# Side-chain swaps in a minibinder against glycine cleavage system protein H

The binder covers a surface of glycine cleavage system protein H from Lactobacillaceae that runs from a helical patch of leucine, tyrosine and proline, across strands bearing hydroxyl and acidic groups, to a largely polar loop. The binder itself is a pair of helices, 82 residues in all. Every structure and binding effect described here comes from computation, not measurement.

Target sequence: MINMAGTIDDSRYFWKARATDGNFRIGLSDAAREEFGEISSVTFSTSDKEIRDGHDFLTLESPNTVSDTTVLHSPESGEVVRFHTELLYQPDLINSADRNKNWIVEVY

Starting binder: SELSEVKKEFREARRARRNFKRAIAKEAAQELEENGGNSNYEFFAILDRVRSKASPTLKELEEKEREIKRELKRAIREELSQ

On binder helix 1, F10 and R14 meet the target loop around P63 to V66, R17 forms a salt bridge with target E61, and R18 reaches target S40 and S41. Binder R22, A25, K26 and A29 surround target Y89. On helix 2, N40, F43 and F44 cover the area around target F83 and T85, while K69 and L72 touch target V66.

Each design makes one or more swaps in the incumbent, the best binder so far.

## Design 1: R18K

Binding with R18K is predicted to hold. Like arginine, lysine hydrogen-bonds to target S40 and lies against S41 and E61, and it adds a bond to the backbone of target S62. One long, positive side chain apparently stands in for another, and the starting binder remains the incumbent.

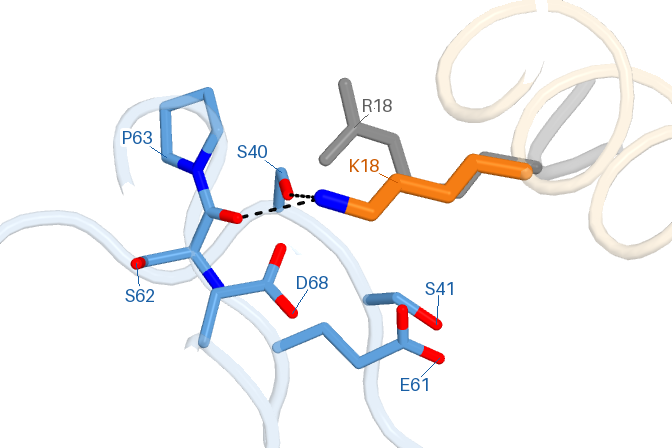
R18K beside target S40, S41, E61 and S62, with the old side chain in gray, the new one in orange and target residues in blue. The close-ups each come from a single predicted structure, whose polar contacts are dashed; some don't hold up in repeat predictions, and the text doesn't count them.

## Design 2: R22I

The R22I variant's predicted grip on the target is tighter than before. Both side chains rest against target Y89 and P91, so no new partner explains the gain. Compact, branched isoleucine may fit these rings better than arginine with its broad guanidinium group. R22I is carried forward.

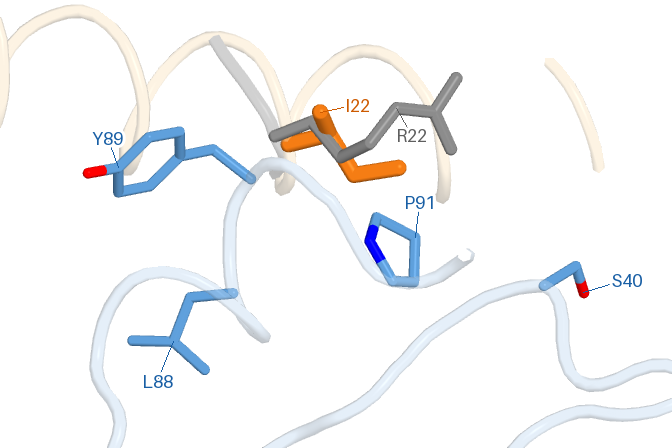
R22I beside target L88, Y89 and P91.

## Design 3: R18V + K26L + E34A

Checked in silico, R18V + K26L + E34A looks like an upgrade. V18 gives up the hydrogen bond to target S40 but stays against S40 and S41, and L26 takes over lysine's contact with target Y89. Position 34 has no steady partner before or after. Elsewhere, binder F10 and R11 gain contact with target T65, and binder R14 bonds to the backbone of target N64.

Nonpolar side chains may be cheaper to bury here than charged ones, though no single swap can be credited. All three join R22I in the incumbent.

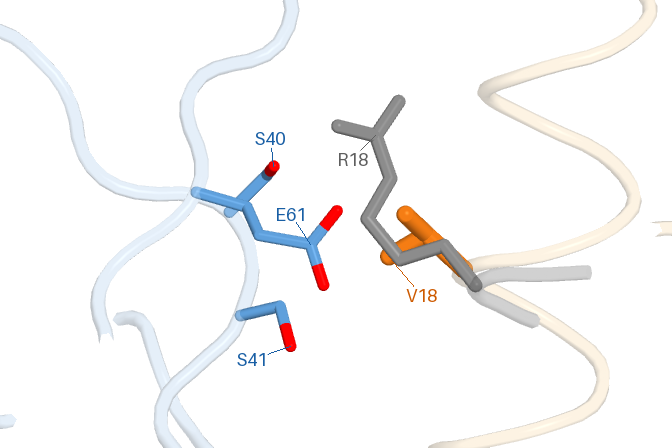
R18V beside target S40, S41 and E61.

## Design 4: R14K + N19Q + K69R

Modelled binding with R14K + N19Q + K69R stays level. Binder R14 bonds to the backbone of target N64 and S67, whereas K14 bonds to that of S62 and T65, suggesting that this loop accepts a flexible donor in several places. R69 exchanges a salt bridge with target D68 for a bond to the V66 backbone, and position 19 remains without a steady partner. The incumbent stands.

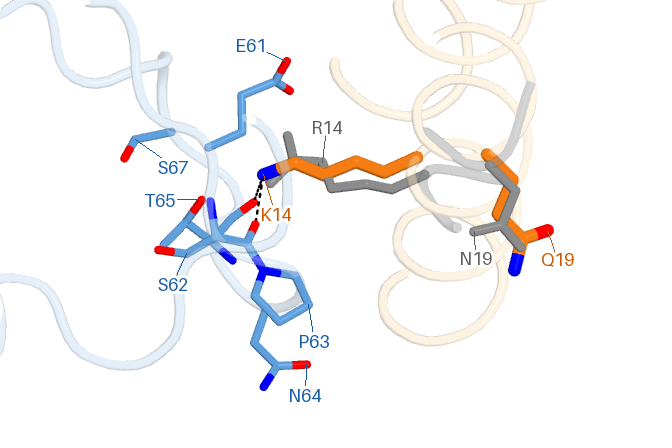
R14K and N19Q with target S62, N64, T65 and S67.

## Design 5: R14F + A25L + F44Y

The R14F + A25L + F44Y variant is predicted to grip more loosely. F14 lies against target S40, E61, S62 and P63, but its ring cannot donate arginine's hydrogen bonds to the loop. L25 puts more bulk against target L88 and Y89. Binder Y44 keeps target S47 but loses target F44, F83 and T85, perhaps because its added hydroxyl fits poorly among them. Any of these could contribute, and none is kept.

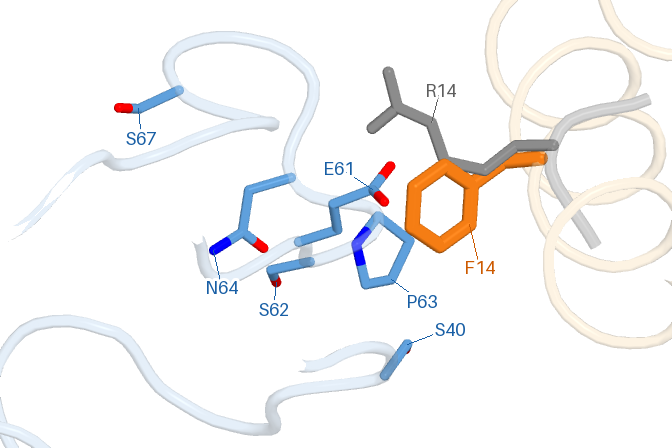
R14F beside target S40, E61, S62, P63, N64 and S67.

## Design 6: N38D

By computation, N38D makes no real difference. This residue sits in the loop between the binder's helices, and neither side chain holds a target contact. The new charge is probably too distant to matter, and the incumbent keeps N38.

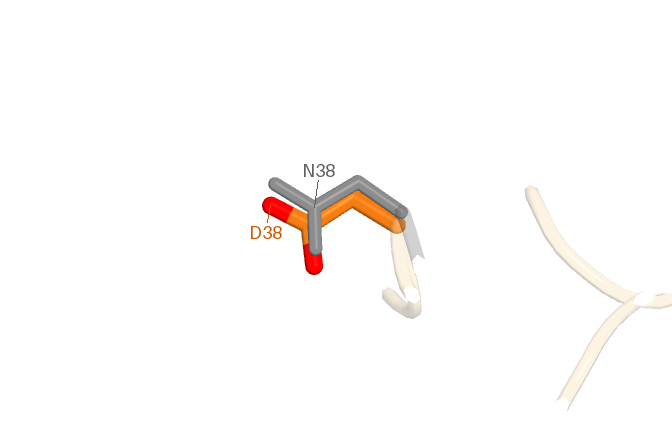
N38D, with no target residue close enough to be drawn.

## Design 7: F10H + I22K + Y41E

Binding with F10H + I22K + Y41E is expected to stay about the same. H10 only grazes target T65, and E41 only grazes target K49, where the original rings made fuller contact. K22 still lies against target Y89 and P91, plausibly through its methylene chain, so a charge at position 22 is tolerated in this combination. The incumbent is unchanged.

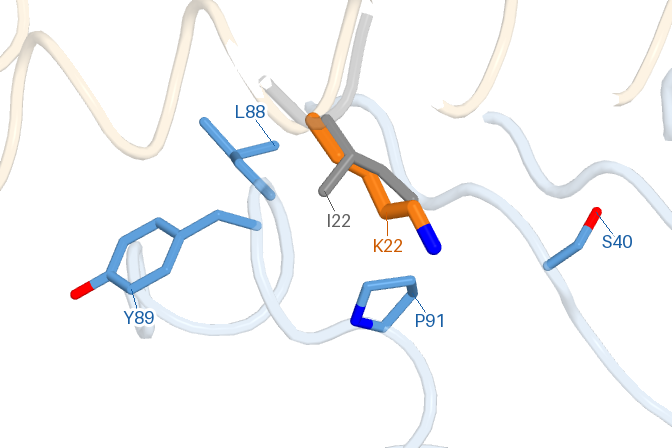
I22K beside target L88, Y89 and P91.

## Design 8: A25L

The A25L variant's modelled grip is looser than the incumbent's. Leucine touches target L88 and Y89 just as alanine does, but other contacts disappear: binder V18 leaves target S40, binder K21 loses its salt bridge with target E61, and binder F44 leaves target F83. The larger side chain probably wedges the surfaces apart, which may also account for some of the loss in design 5. A25 stays.

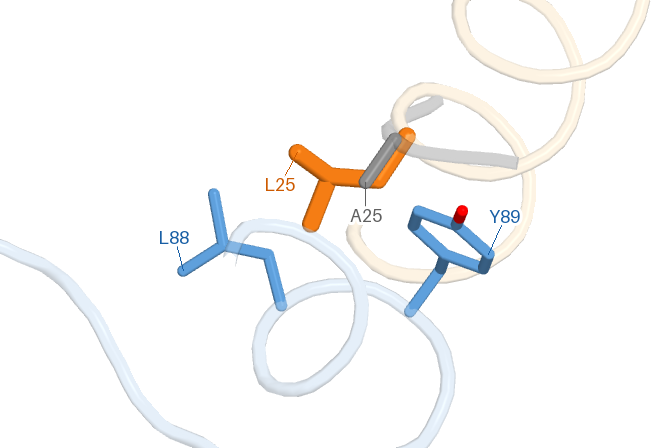
A25L beside target L88 and Y89.

## Design 9: R11Y

In silico, R11Y looks like an even trade. Tyrosine keeps arginine's contact with target T65 and extends to N64. Meanwhile, binder F10 shifts from target T65 to V66, and binder R14 moves a backbone bond from target N64 to T65. The loop contacts seem to rearrange without net benefit, and the swap is not adopted.

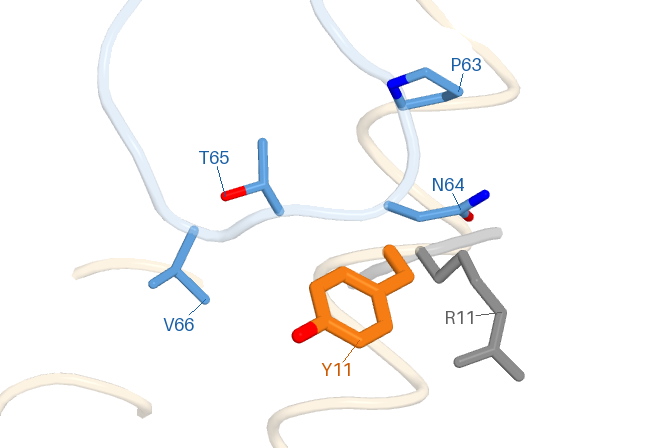
R11Y beside target P63, N64, T65 and V66.

## Design 10: N19Q

Predicted binding with N19Q alone holds steady. Glutamine lengthens the side chain by a methylene group, but neither amide makes lasting contact with the target from this helix 1 position. The incumbent retains N19.

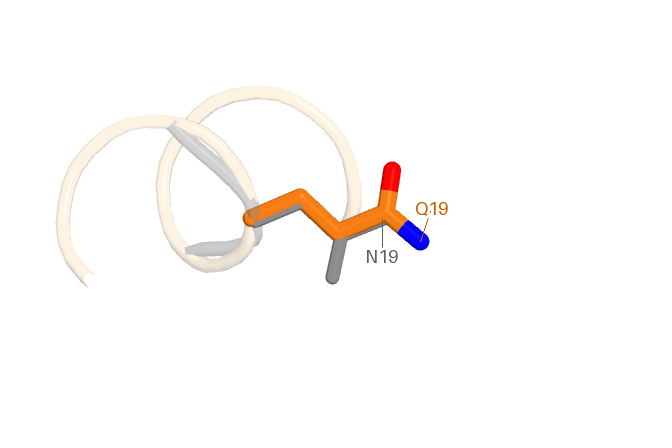
N19Q, with no target residue near enough to appear.

## Design 11: K69R

The K69R variant's computed grip is no tighter or looser than before. As in design 4, the salt bridge with target D68 gives way to a hydrogen bond with the backbone of target V66. These polar interactions may be of similar worth, and K69 stays.

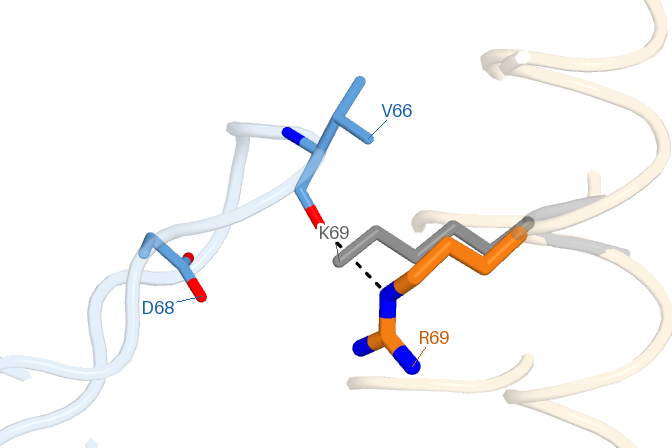
K69R beside target V66 and D68.

## Design 12: Y41M

When modelled, Y41M comes out even with the incumbent. Tyrosine on helix 2 leans against target K49, whereas methionine finds no steady partner. Together with design 7, this suggests that the K49 contact contributes little. The swap is not carried forward.

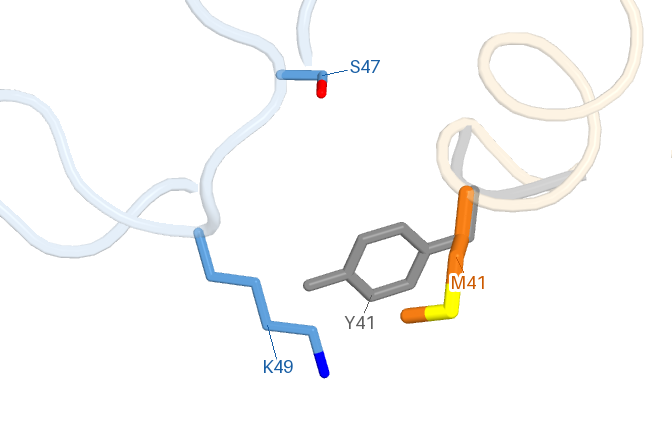
Y41M with target S47 and K49.

## Design 13: R11N

Binding with R11N is computed to be about the same. The shorter asparagine leaves target T65 and only brushes P63. Binder R14 loses its bonds to the backbone of target N64 and S67 but finds that of T65, which may compensate. The incumbent stands.

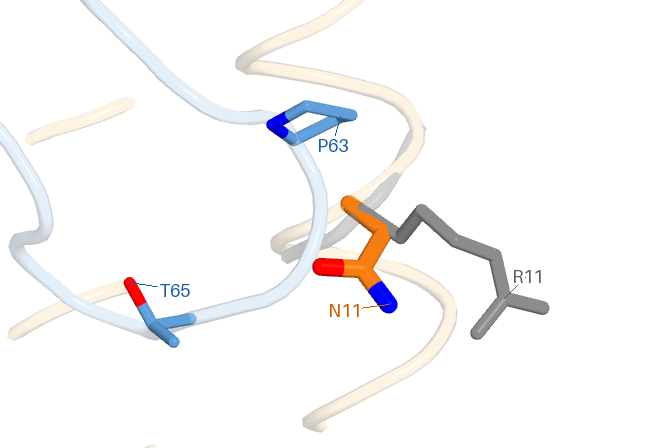
R11N beside target P63 and T65.

## Design 14: K7L + F10S + N40W

The K7L + F10S + N40W variant is expected to grip about as firmly as the incumbent. W40 keeps asparagine's contacts with target R82 and F83, adds K49 and V80, and bonds to the backbone of target V81 in place of F83. Binder position 7 still skims target T65, and S10 touches it as F10 does. A wider footprint thus need not improve predicted binding, although opposing effects could be hidden in this group. None of the swaps is kept.

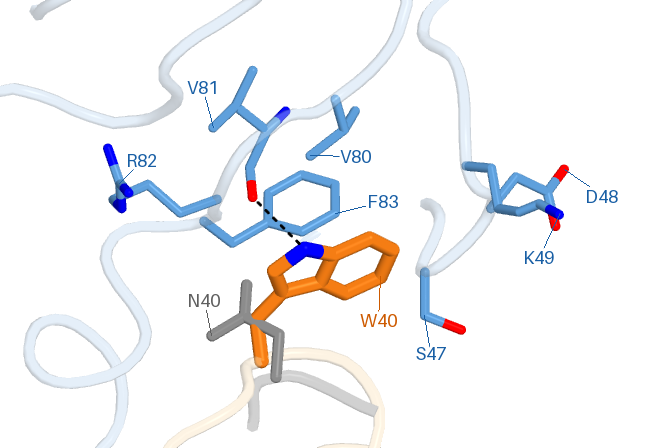
N40W beside target K49, V80, V81, R82 and F83.

## Design 15: L72F

Checked computationally, L72F looks neutral. Leucine and phenylalanine both offer a nonpolar surface to target V66, and this small valine may have little more area for a ring to cover. L72 remains.

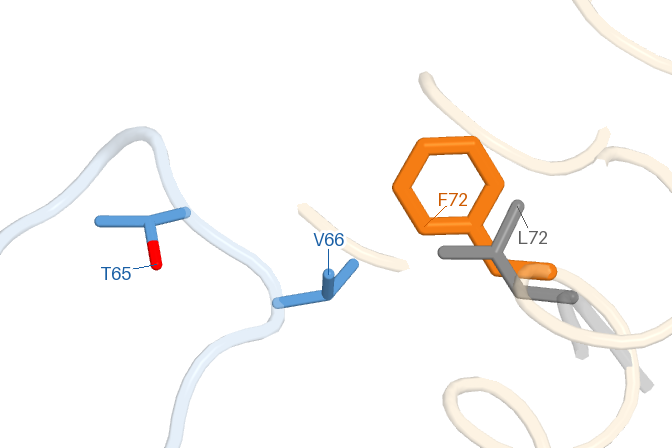
L72F beside target T65 and V66.

## Design 16: F10H + R11S + L26F

Binding with F10H + R11S + L26F holds in the prediction. H10 retains only a glancing contact with target T65, while S11 trades contact with T65 for a hydrogen bond to target N64. F26 meets target Y89 as leucine does, with no evident reward for pairing aromatic rings in this combination. The incumbent is retained.

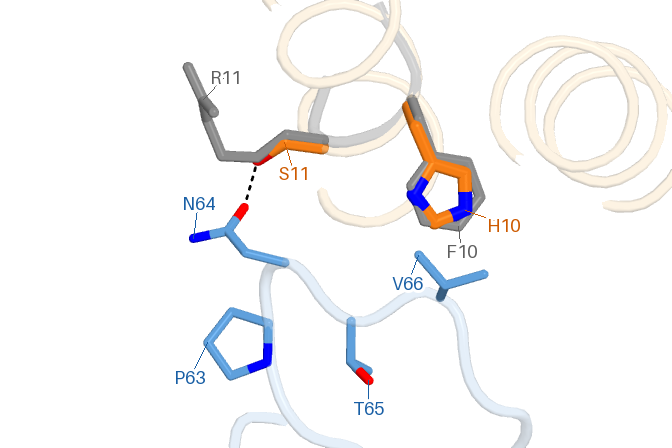
F10H and R11S beside target N64, T65 and V66.

## Design 17: I22A + L47T + L72F

The I22A + L47T + L72F variant's predicted grip is looser than before. A22 still touches target Y89 but no longer reaches P91, and T47 loses leucine's light contact with target L88. F72 stays against target V66. Because L72F alone is neutral, the likelier cause is the loss of nonpolar surface at position 22, position 47 or both. The incumbent stays as it is.

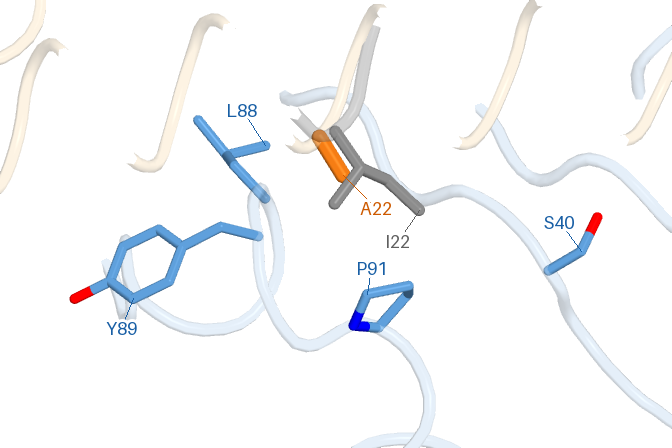
I22A with target L88, Y89 and P91.

## Design 18: R11H

In silico, R11H amounts to a tie. Histidine gives up arginine's contact with target T65 and only skims P63 and N64. Binder R14 again moves a backbone bond from target N64 to T65, so the loop contacts appear to adjust around the change. The swap is not kept.

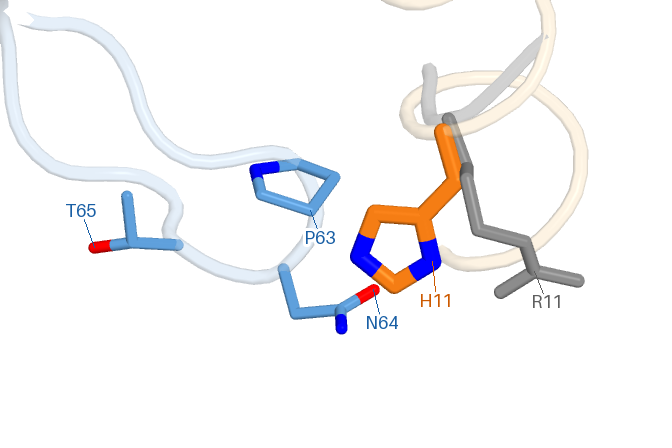
R11H beside target P63, N64 and T65.

## Design 19: R11F

Binding with R11F is predicted to stay level. Like tyrosine, phenylalanine covers target N64 as well as T65, while binder F10 loses its contact with T65. Aromatic, small polar and positive side chains all fare alike at position 11, which suggests that little depends on it. The incumbent keeps R11.

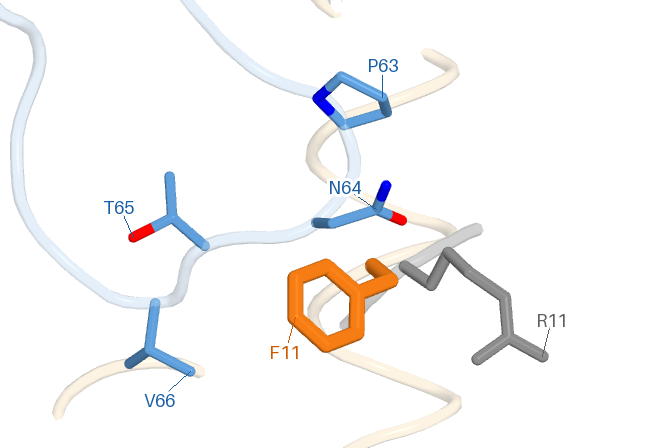
R11F beside target P63, N64, T65 and V66.

## The resulting binder: R18V + R22I + K26L + E34A

Design 3 is the best overall. It is predicted to bind better than the starting binder, and its interface is modelled with confidence.

Final binder: SELSEVKKEFREARRARVNFKIAIALEAAQELEANGGNSNYEFFAILDRVRSKASPTLKELEEKEREIKRELKRAIREELSQ

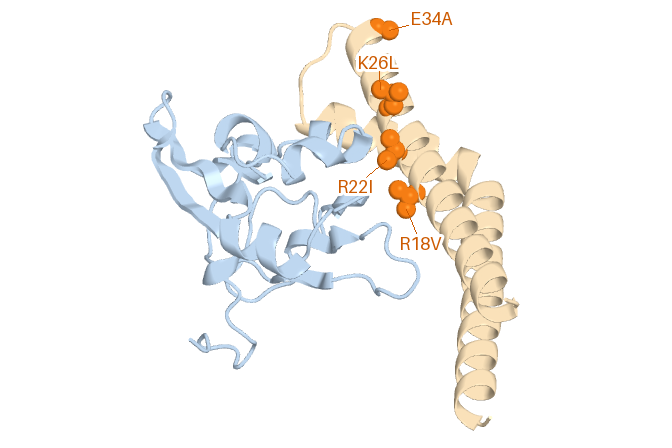
The whole final complex, with the target in pale blue, the binder in pale orange and the side chains changed by R18V, R22I, K26L and E34A as orange spheres.

## What this target wants from a binder

The predictions favor a close, largely nonpolar fit around target L88, Y89 and P91. The clearest evidence is for isoleucine over arginine at binder position 22 and for alanine over leucine at position 25: the first site appears to need enough reach to cover P91, and the second a small side chain. Binder L26 against target Y89 and V18 against target S40 and S41 are favored as part of a group with E34A.

Polar contacts flank this patch. The favored designs keep a long hydrogen-bond donor, arginine or lysine, at position 14 for the target's loop backbone. In the best design, binder R17 and K21 pair with target E61, A29 meets target Y89, and F43 covers target T85 and L88, although no swap tests these positions. Binder F44 lies against target F44, F83 and T85.

The swaps tried at binder positions 7, 10, 11, 19, 38, 40, 41, 69 and 72 bring no predicted gain. The predictions argue against added bulk at position 25 and, less certainly because the swaps come in groups, against alanine at 22, threonine at 47, phenylalanine at 14 and tyrosine at 44.